# Editing an antibody against a bacterial cold-shock protein

A phenylalanine lies exposed on the strands of this bacterial cold-shock protein, with two more close by and lysines and arginines around them. What should an antibody Fv offer such a surface? Every structure and outcome discussed here is computed, and none is measured.

Target sequence: MSEGTIKRITDKGFGFISTGGPKDLFFHSSALVGVRFEELNEGQKVSYDEGQGPKGPRAENVKPVG

Starting design: VH: QVQLQQSGAELVRPGTSVKMSCKAAGYTFTSYDMGWIKQRPGHGLEWIGDIDPVDGTTNYNEKFKVKATLTADTSSVTAYMQLSSLTSEDSAIYYCTRGFFGTFEYWGQGTLVTVSA VL: DIVMTQSPSSLAMSVGQKVTLSCKSSQSLYDDDRLVDGLAWYQQKPGQSPKMLVYFADARSSGVPDRFIGSGSGTDFTLTISSVQAEDLADYFCQQVAGYTSTFGAGTKLELK

Structure prediction before any mutation:
Amino acid sequence: MSEGTIKRITDKGFGFISTGGPKDLFFHSSALVGVRFEELNEGQKVSYDEGQGPKGPRAENVKPVG
Amino acid sequence: QVQLQQSGAELVRPGTSVKMSCKAAGYTFTSYDMGWIKQRPGHGLEWIGDIDPVDGTTNYNEKFKVKATLTADTSSVTAYMQLSSLTSEDSAIYYCTRGFFGTFEYWGQGTLVTVSA
Amino acid sequence: DIVMTQSPSSLAMSVGQKVTLSCKSSQSLYDDDRLVDGLAWYQQKPGQSPKMLVYFADARSSGVPDRFIGSGSGTDFTLTISSVQAEDLADYFCQQVAGYTSTFGAGTKLELK
């Protein structure tokens, strides 16, 4: 489990997390836990698990922190 | 603001090599792959490859694997592409572009390469 | 490689008209890991570098006017310009990012009457 900051949110049900590493991490709204996608804001802190897929890493189990 | 400043036009002879540069500004260079695109009139846009500036990992279009060599220098915030064994088919505008999950969000102004006997 | 077919190859429109540009792929562009279609649209005005309009089929890039609307899924995609403006004179390209080798369509040239 890691923490990051919502960097971009689209109105198409996906977004990107700034992880503190060199690259941003993709997430789809289906990875959210305990929050609706419409309730997320850019700059908001979240916790997540890093998953791996054929196209590279993505965020899973994305939750607000605090 | 993101800027990708490419080196100037090149007029070169067949059989030689050329190395062009792409200097990045306005963002964290190591946070995005740098892609390279070829554009010729009548042939559209072709993806050449991309490079991860963190560790130099490259992905090439098989068509360009022998033709192009991509490098990046984080200390000068510059990506480079070298084209080898030039022929008239290599005459084109070459763009560097900042990668975004396989797409290309920001583009340099292009470097015109003209290969002429 | 995934072949991208754009149509029409060119068209002429009046300001204010609705324009629909087609892009079809030889294979599905759906990424079932990320749950998005790997399709982008670019605009290239005469003498300029390309500019991304849409990524992942329907997500508008930052600063792109609301009149540019990406849609479609699988193998069939469209870019709609809801009310063409004079500054929309350009070539429009689609790009797939689903395969290992990214490929572009041949483009559609939009001319204004």

Numbering runs sequentially along each chain, without any antibody scheme. The binder's residues are marked heavy-chain or light-chain, and unmarked residues are the target's. Each design is compared with the running best, initially the starting design.

1. What follows from heavy-chain S to D at position 31 and light-chain R to K at position 34? The serine hydrogen-bonds to the P22 backbone, while the arginine rests on F26 and K55 and bonds to the K55 backbone. The pair is predicted to be harmful. No reliable pose emerges, so contacts cannot explain why.

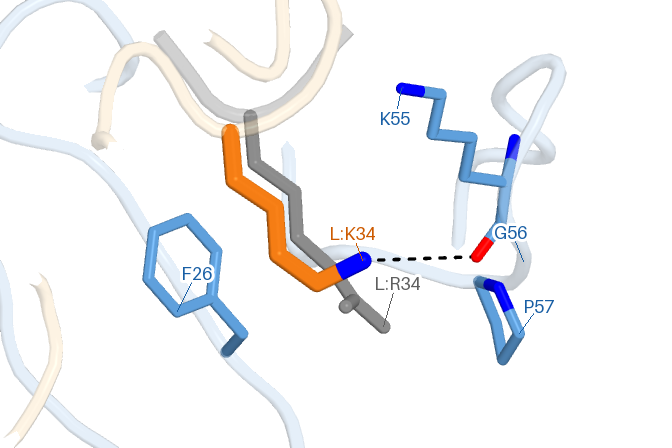
Light-chain R to K at position 34 near F26 and K55, with the old side chain gray, the new one orange and target residues blue. In every panel, a dashed line is a polar contact in that particular model; the discussion ignores those that don't recur across predictions.

2. How about heavy-chain T to Q at position 30 and light-chain D to L at position 33? The threonine makes a backbone hydrogen bond with K23, and the aspartate touches P54 and salt-bridges R58. This design underperforms in silico. Its pose is uncertain, though leucine cannot supply that salt bridge.

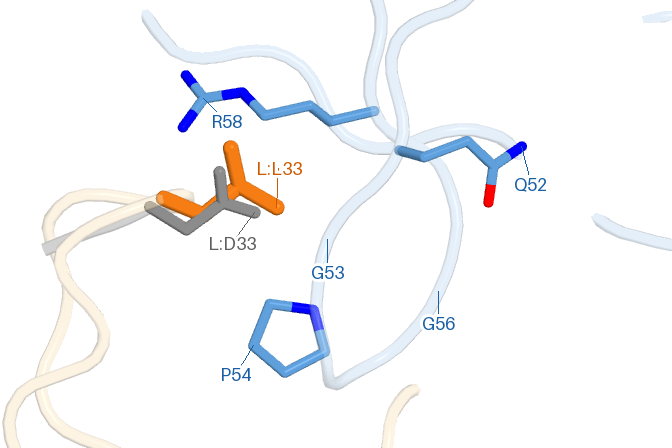
Light-chain D to L at position 33, beside P54 and R58.

3. Can the light chain take R to V at position 34 and D to T at position 58? The arginine contacts F26 and K55, and the aspartate lies against K12. The edits are predicted to be deleterious. Without a dependable pose, the cause stays open.

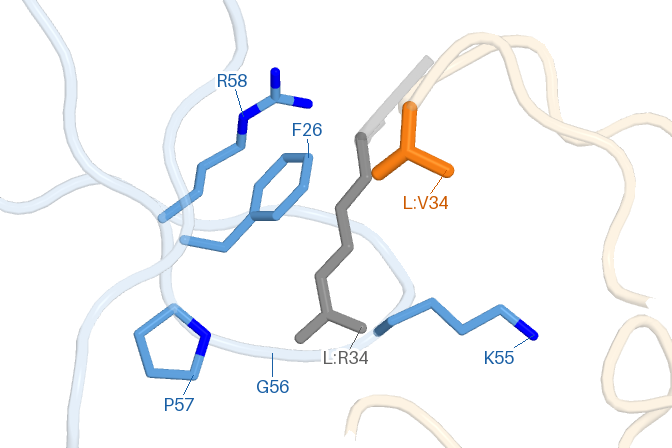
Light-chain R to V at position 34, with F26, K55 and R58.

4. What of light-chain L to W at position 35 and F to L at position 56? The leucine meets H28, and the phenylalanine sits against F14 and F26. Together they are predicted to be harmful. The complex is not confidently placed, but losing a ring beside two target rings is a plausible cost.

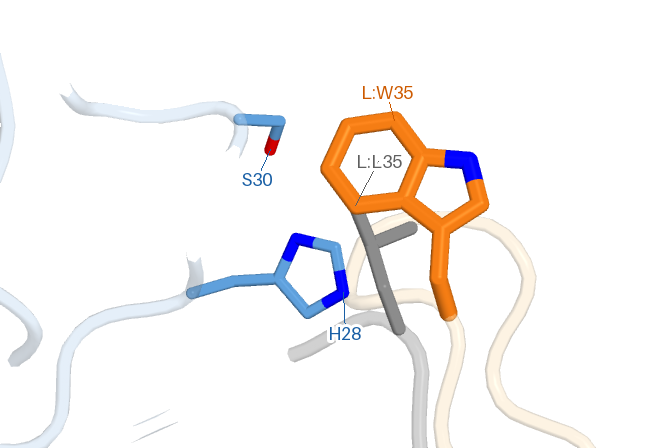
Light-chain L to W at position 35 near H28 and S30, overlaid on the earlier pose.

5. What happens with light-chain R to G at position 34 and D to S at position 58? Again, the old residues touch F26 and K55, and K12, respectively. The result is predicted to be about neutral, and the running best stands. Glycine makes no lasting contact, while serine still meets K12. Light-chain V97 and A98 lose their backbone bonds to K55, and heavy-chain F101 gains L25, so losses and gains may offset.

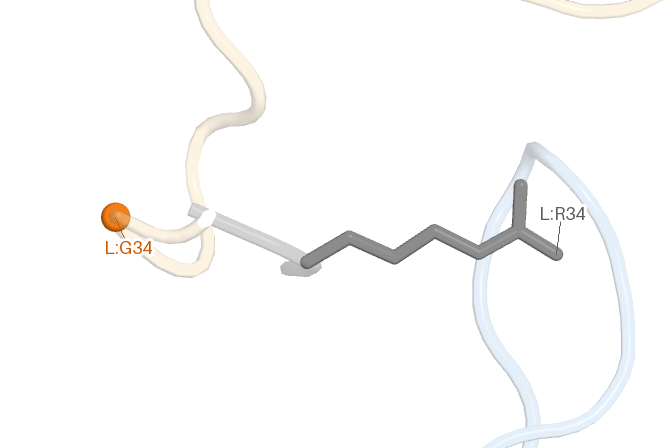
Light-chain R to G at position 34, with the old binder overlaid on the new pose and no target residue near enough to draw.

6. Where do heavy-chain E to D at position 105 and light-chain F to I at position 56 lead? The glutamate salt-bridges R8, and the phenylalanine contacts F14 and F26. The design underperforms in silico and lacks a trustworthy pose. A shorter acid may miss R8, and isoleucine, like leucine earlier, offers no ring.

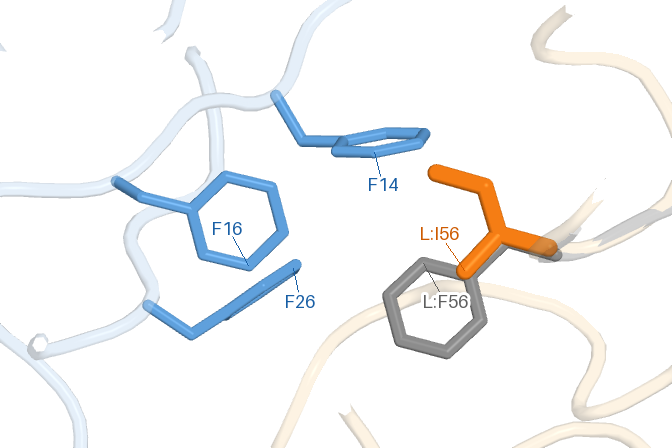
Light-chain F to I at position 56 among F14, F16 and F26, overlaid on the earlier pose.

7. What comes of heavy-chain F to Y at position 101 and light-chain L to Q at position 35? The phenylalanine nestles against F16 and F26, and the leucine against H28. This combination is predicted to be deleterious. The pose is unresolved, but both edits bring polar groups to contacts that may prefer nonpolar ones.

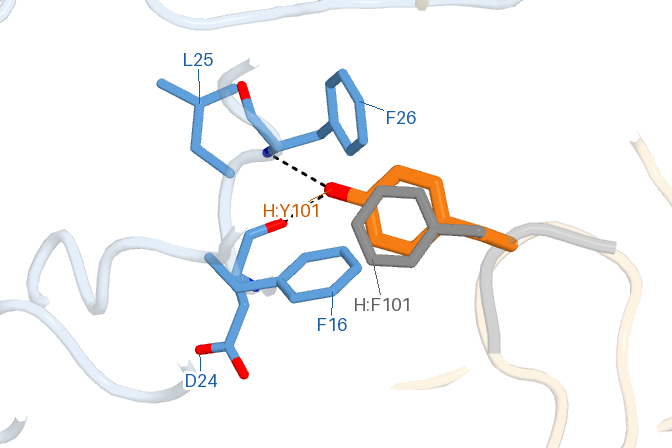
Heavy-chain F to Y at position 101, with F16, L25 and F26.

8. How does the binder respond to heavy-chain Y to F at position 32 and light-chain A to N at position 98? The tyrosine hydrogen-bonds to K7, and the alanine makes a backbone bond with K55. The edits are predicted to be harmful. No firm pose results, though the missing tyrosine hydroxyl is one suspect.

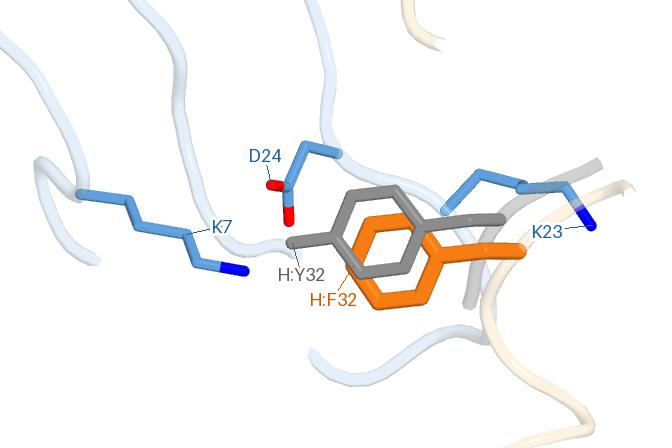
Heavy-chain Y to F at position 32 near K7, K23 and D24, overlaid on the earlier pose.

9. What about light-chain D to S at position 58 and S to N at position 61? The aspartate touches K12, and the serine has no consistent partner. This design outperforms in silico and becomes the running best, carrying both edits forward. The new serine keeps K12, and asparagine just grazes R8. Such modest contact changes do little to explain the gain.

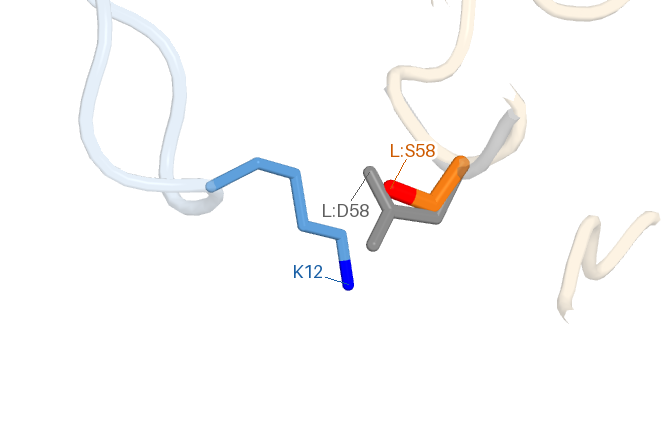
Light-chain D to S at position 58, next to K12.

10. What is the effect of light-chain V to L at position 36 and Y to Q at position 55? The valine contacts F14 and F26, and the tyrosine, a framework residue, contacts F14 and F16. The pair is predicted to be strongly deleterious. There is no credible pose, but leucine may crowd the target's rings, and glutamine may cover them poorly.

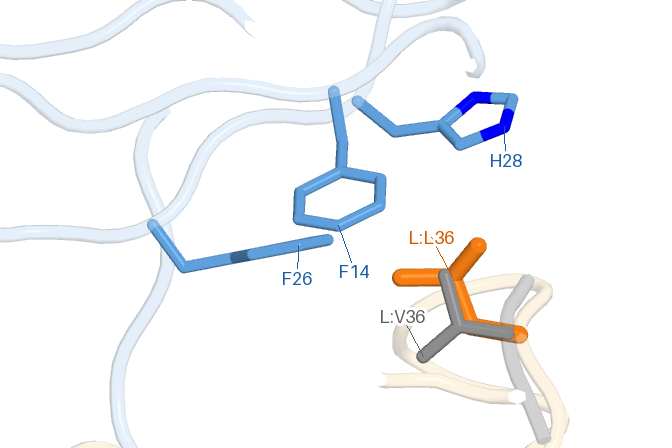
Light-chain V to L at position 36, with F14, F26 and H28.

11. How do light-chain D to N at position 31 and A to L at position 98 fare? In the running best, both old residues only brush K55. The edits are predicted to be beneficial, and both enter the new running best. Both new side chains lie against K55, and asparagine bonds to its backbone. Light-chain D33 takes up a K55 backbone bond as light-chain R34 loses one, and light-chain D32 gains a salt bridge to the lysine. Enclosing both its hydrocarbon stem and its charged tip probably helps.

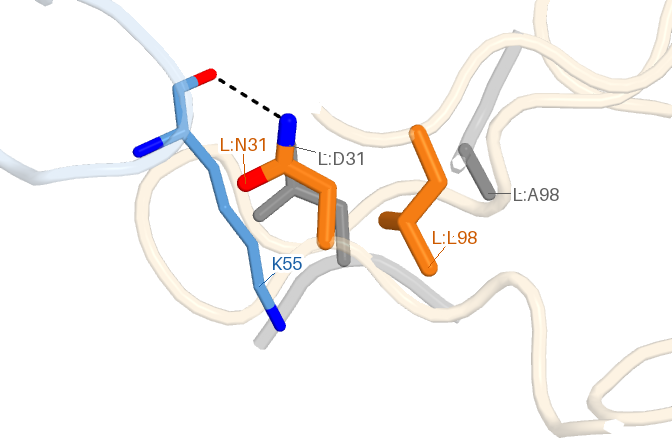
Light-chain D to N at position 31 and A to L at position 98, around K55.

12. What results from heavy-chain F to K at position 100 and light-chain Y to V at position 55? The phenylalanine rests on F16, while the tyrosine now covers R8, F14 and F16 and hydrogen-bonds to R8. The design underperforms badly in silico, with no convincing pose. Removing two rings and adding positive charge near R8 could both contribute.

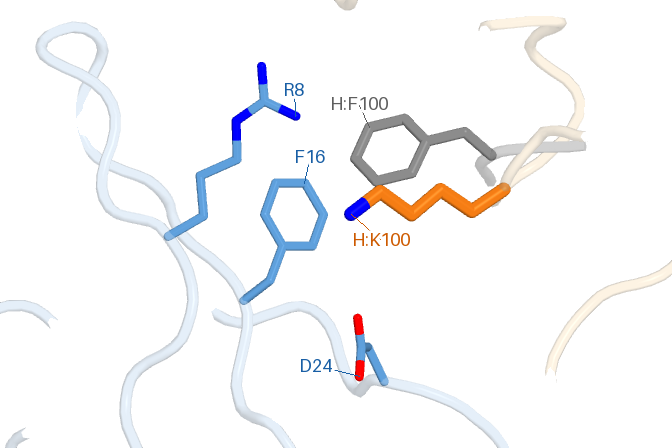
Heavy-chain F to K at position 100 near R8, F16 and D24, overlaid on the earlier pose.

13. Will the heavy chain accept Y to W at position 32 and F to H at position 101? The tyrosine bonds to K7, and the phenylalanine spans F16, D24, L25 and F26. These edits are predicted to be very harmful. Tryptophan only skims K7, K23 and D24, and histidine retains just F16. The lost hydrogen bond and reduced packing are likely causes.

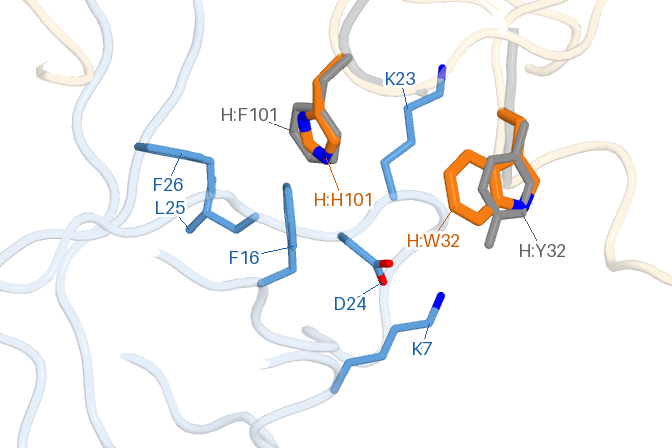
Heavy-chain Y to W at position 32 and F to H at position 101, with K7, F16, D24 and F26.

14. What do light-chain D to W at position 33 and Y to I at position 55 bring? The aspartate touches G53 and K55, with backbone bonds involving K55 and R58, and the tyrosine covers R8, F14 and F16. The pair is predicted to be deleterious. Tryptophan spreads across G51, Q52, G53, K55 and R58, but isoleucine hardly reaches R8 and F14. Extra loop contact may not repay the missing ring.

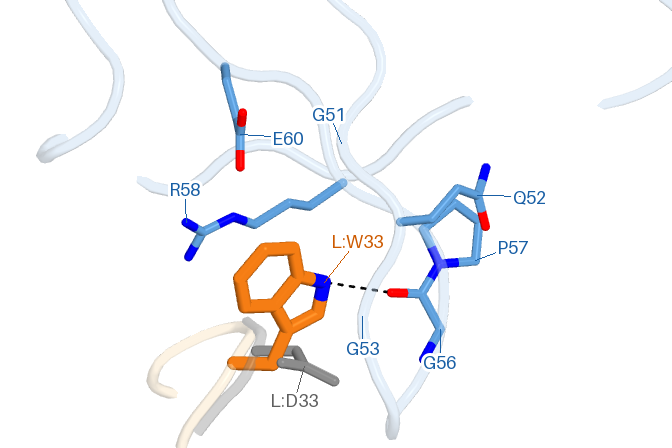
Light-chain D to W at position 33, with G51, Q52, G53 and R58.

15. What about heavy-chain S to D at position 31 alongside light-chain Y to F at position 55? The serine bonds to the P22 backbone, and the tyrosine bonds to R8 while covering it, F14 and F16. This design outperforms in silico, so both edits join the running best. Aspartate rests on P22, and phenylalanine keeps all three packing partners. Both hydrogen bonds go, suggesting that the ring matters more than its hydroxyl. The added acid may suit this basic surface, although it also appeared in the underperforming first design.

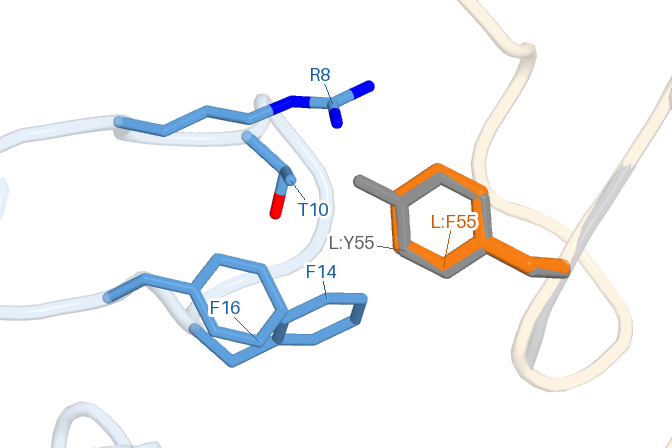
Light-chain Y to F at position 55, with R8, F14 and F16.

16. How do heavy-chain Y to F at position 32 and light-chain F to Y at position 55 play out? The tyrosine bonds to K7, and the phenylalanine contacts R8, F14 and F16. The exchange is predicted to be severely harmful, and no pose is secure. Earlier running bests had light-chain Y55, so suspicion falls more on the lost K7 bond.

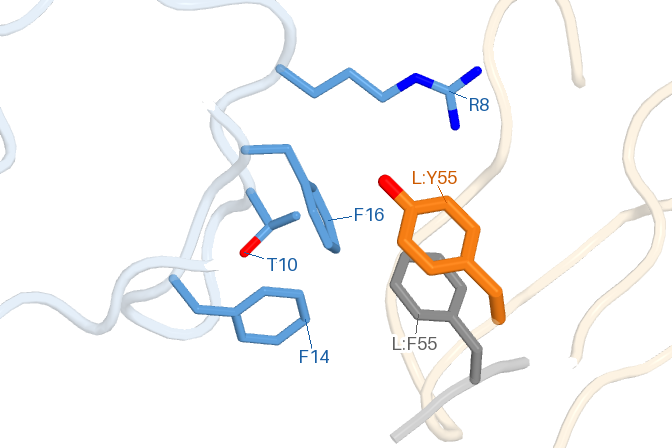
Light-chain F to Y at position 55, with R8, T10, F14 and F16.

17. What follows from light-chain R to K at position 34 and L to M at position 35? The arginine touches F26 and G56 and bonds to the P57 backbone, and the leucine meets H28. The design underperforms by a wide margin in silico. Lysine keeps F26 but bonds to the K55 backbone instead, and methionine keeps H28. Light-chain N31 loses its K55 bond, and heavy-chain F101 loses D24. These shifts may contribute, though the earlier glycine design suggests that arginine is not always essential.

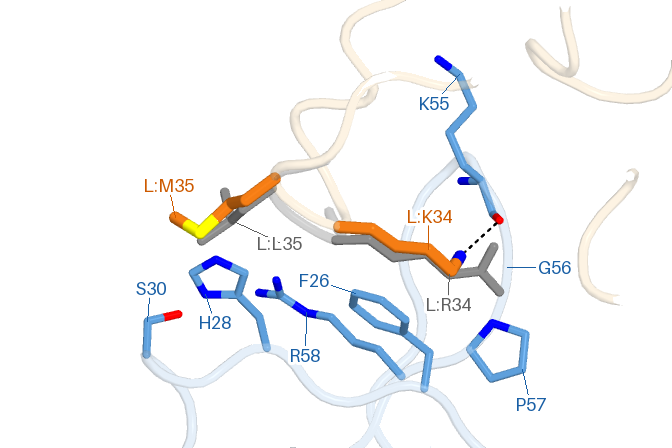
Light-chain R to K at position 34 and L to M at position 35, with F26, H28, K55 and P57.

The overall best is design 15, which combines heavy-chain D31 with light-chain N31, F55, S58, N61 and L98. It far outperforms the start in silico, with moderate confidence in its predicted interface.

Final design: VH: QVQLQQSGAELVRPGTSVKMSCKAAGYTFTDYDMGWIKQRPGHGLEWIGDIDPVDGTTNYNEKFKVKATLTADTSSVTAYMQLSSLTSEDSAIYYCTRGFFGTFEYWGQGTLVTVSA VL: DIVMTQSPSSLAMSVGQKVTLSCKSSQSLYNDDRLVDGLAWYQQKPGQSPKMLVFFASARNSGVPDRFIGSGSGTDFTLTISSVQAEDLADYFCQQVLGYTSTFGAGTKLELK

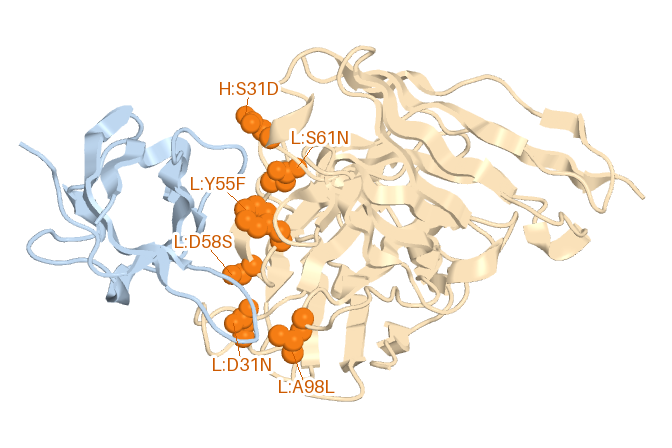
The final complex, with the target pale blue, the binder pale orange and side chains that differ from the start as orange spheres.

So what does this target want? Every edit came in a pair, so individual preferences are inferences. The predictions favor phenylalanines at heavy-chain 100 and 101 and light-chain 55 and 56 over F14, F16 and F26, with compact light-chain V36 alongside and light-chain L35 on H28. They favor surrounding K55 with light-chain N31, D32, D33 and L98, while light-chain R34 reaches F26 and the neighboring loop.

Around the basic rim, they favor acids and hydrogen-bonding groups: heavy-chain Y32 for K7, heavy-chain D33 and D52 for K23, and heavy-chain E105 and light-chain N61 for R8. They weigh against replacing the central phenylalanines with aliphatic or more polar side chains, removing the hydroxyl that meets K7, or assuming that lysine can stand in for light-chain R34.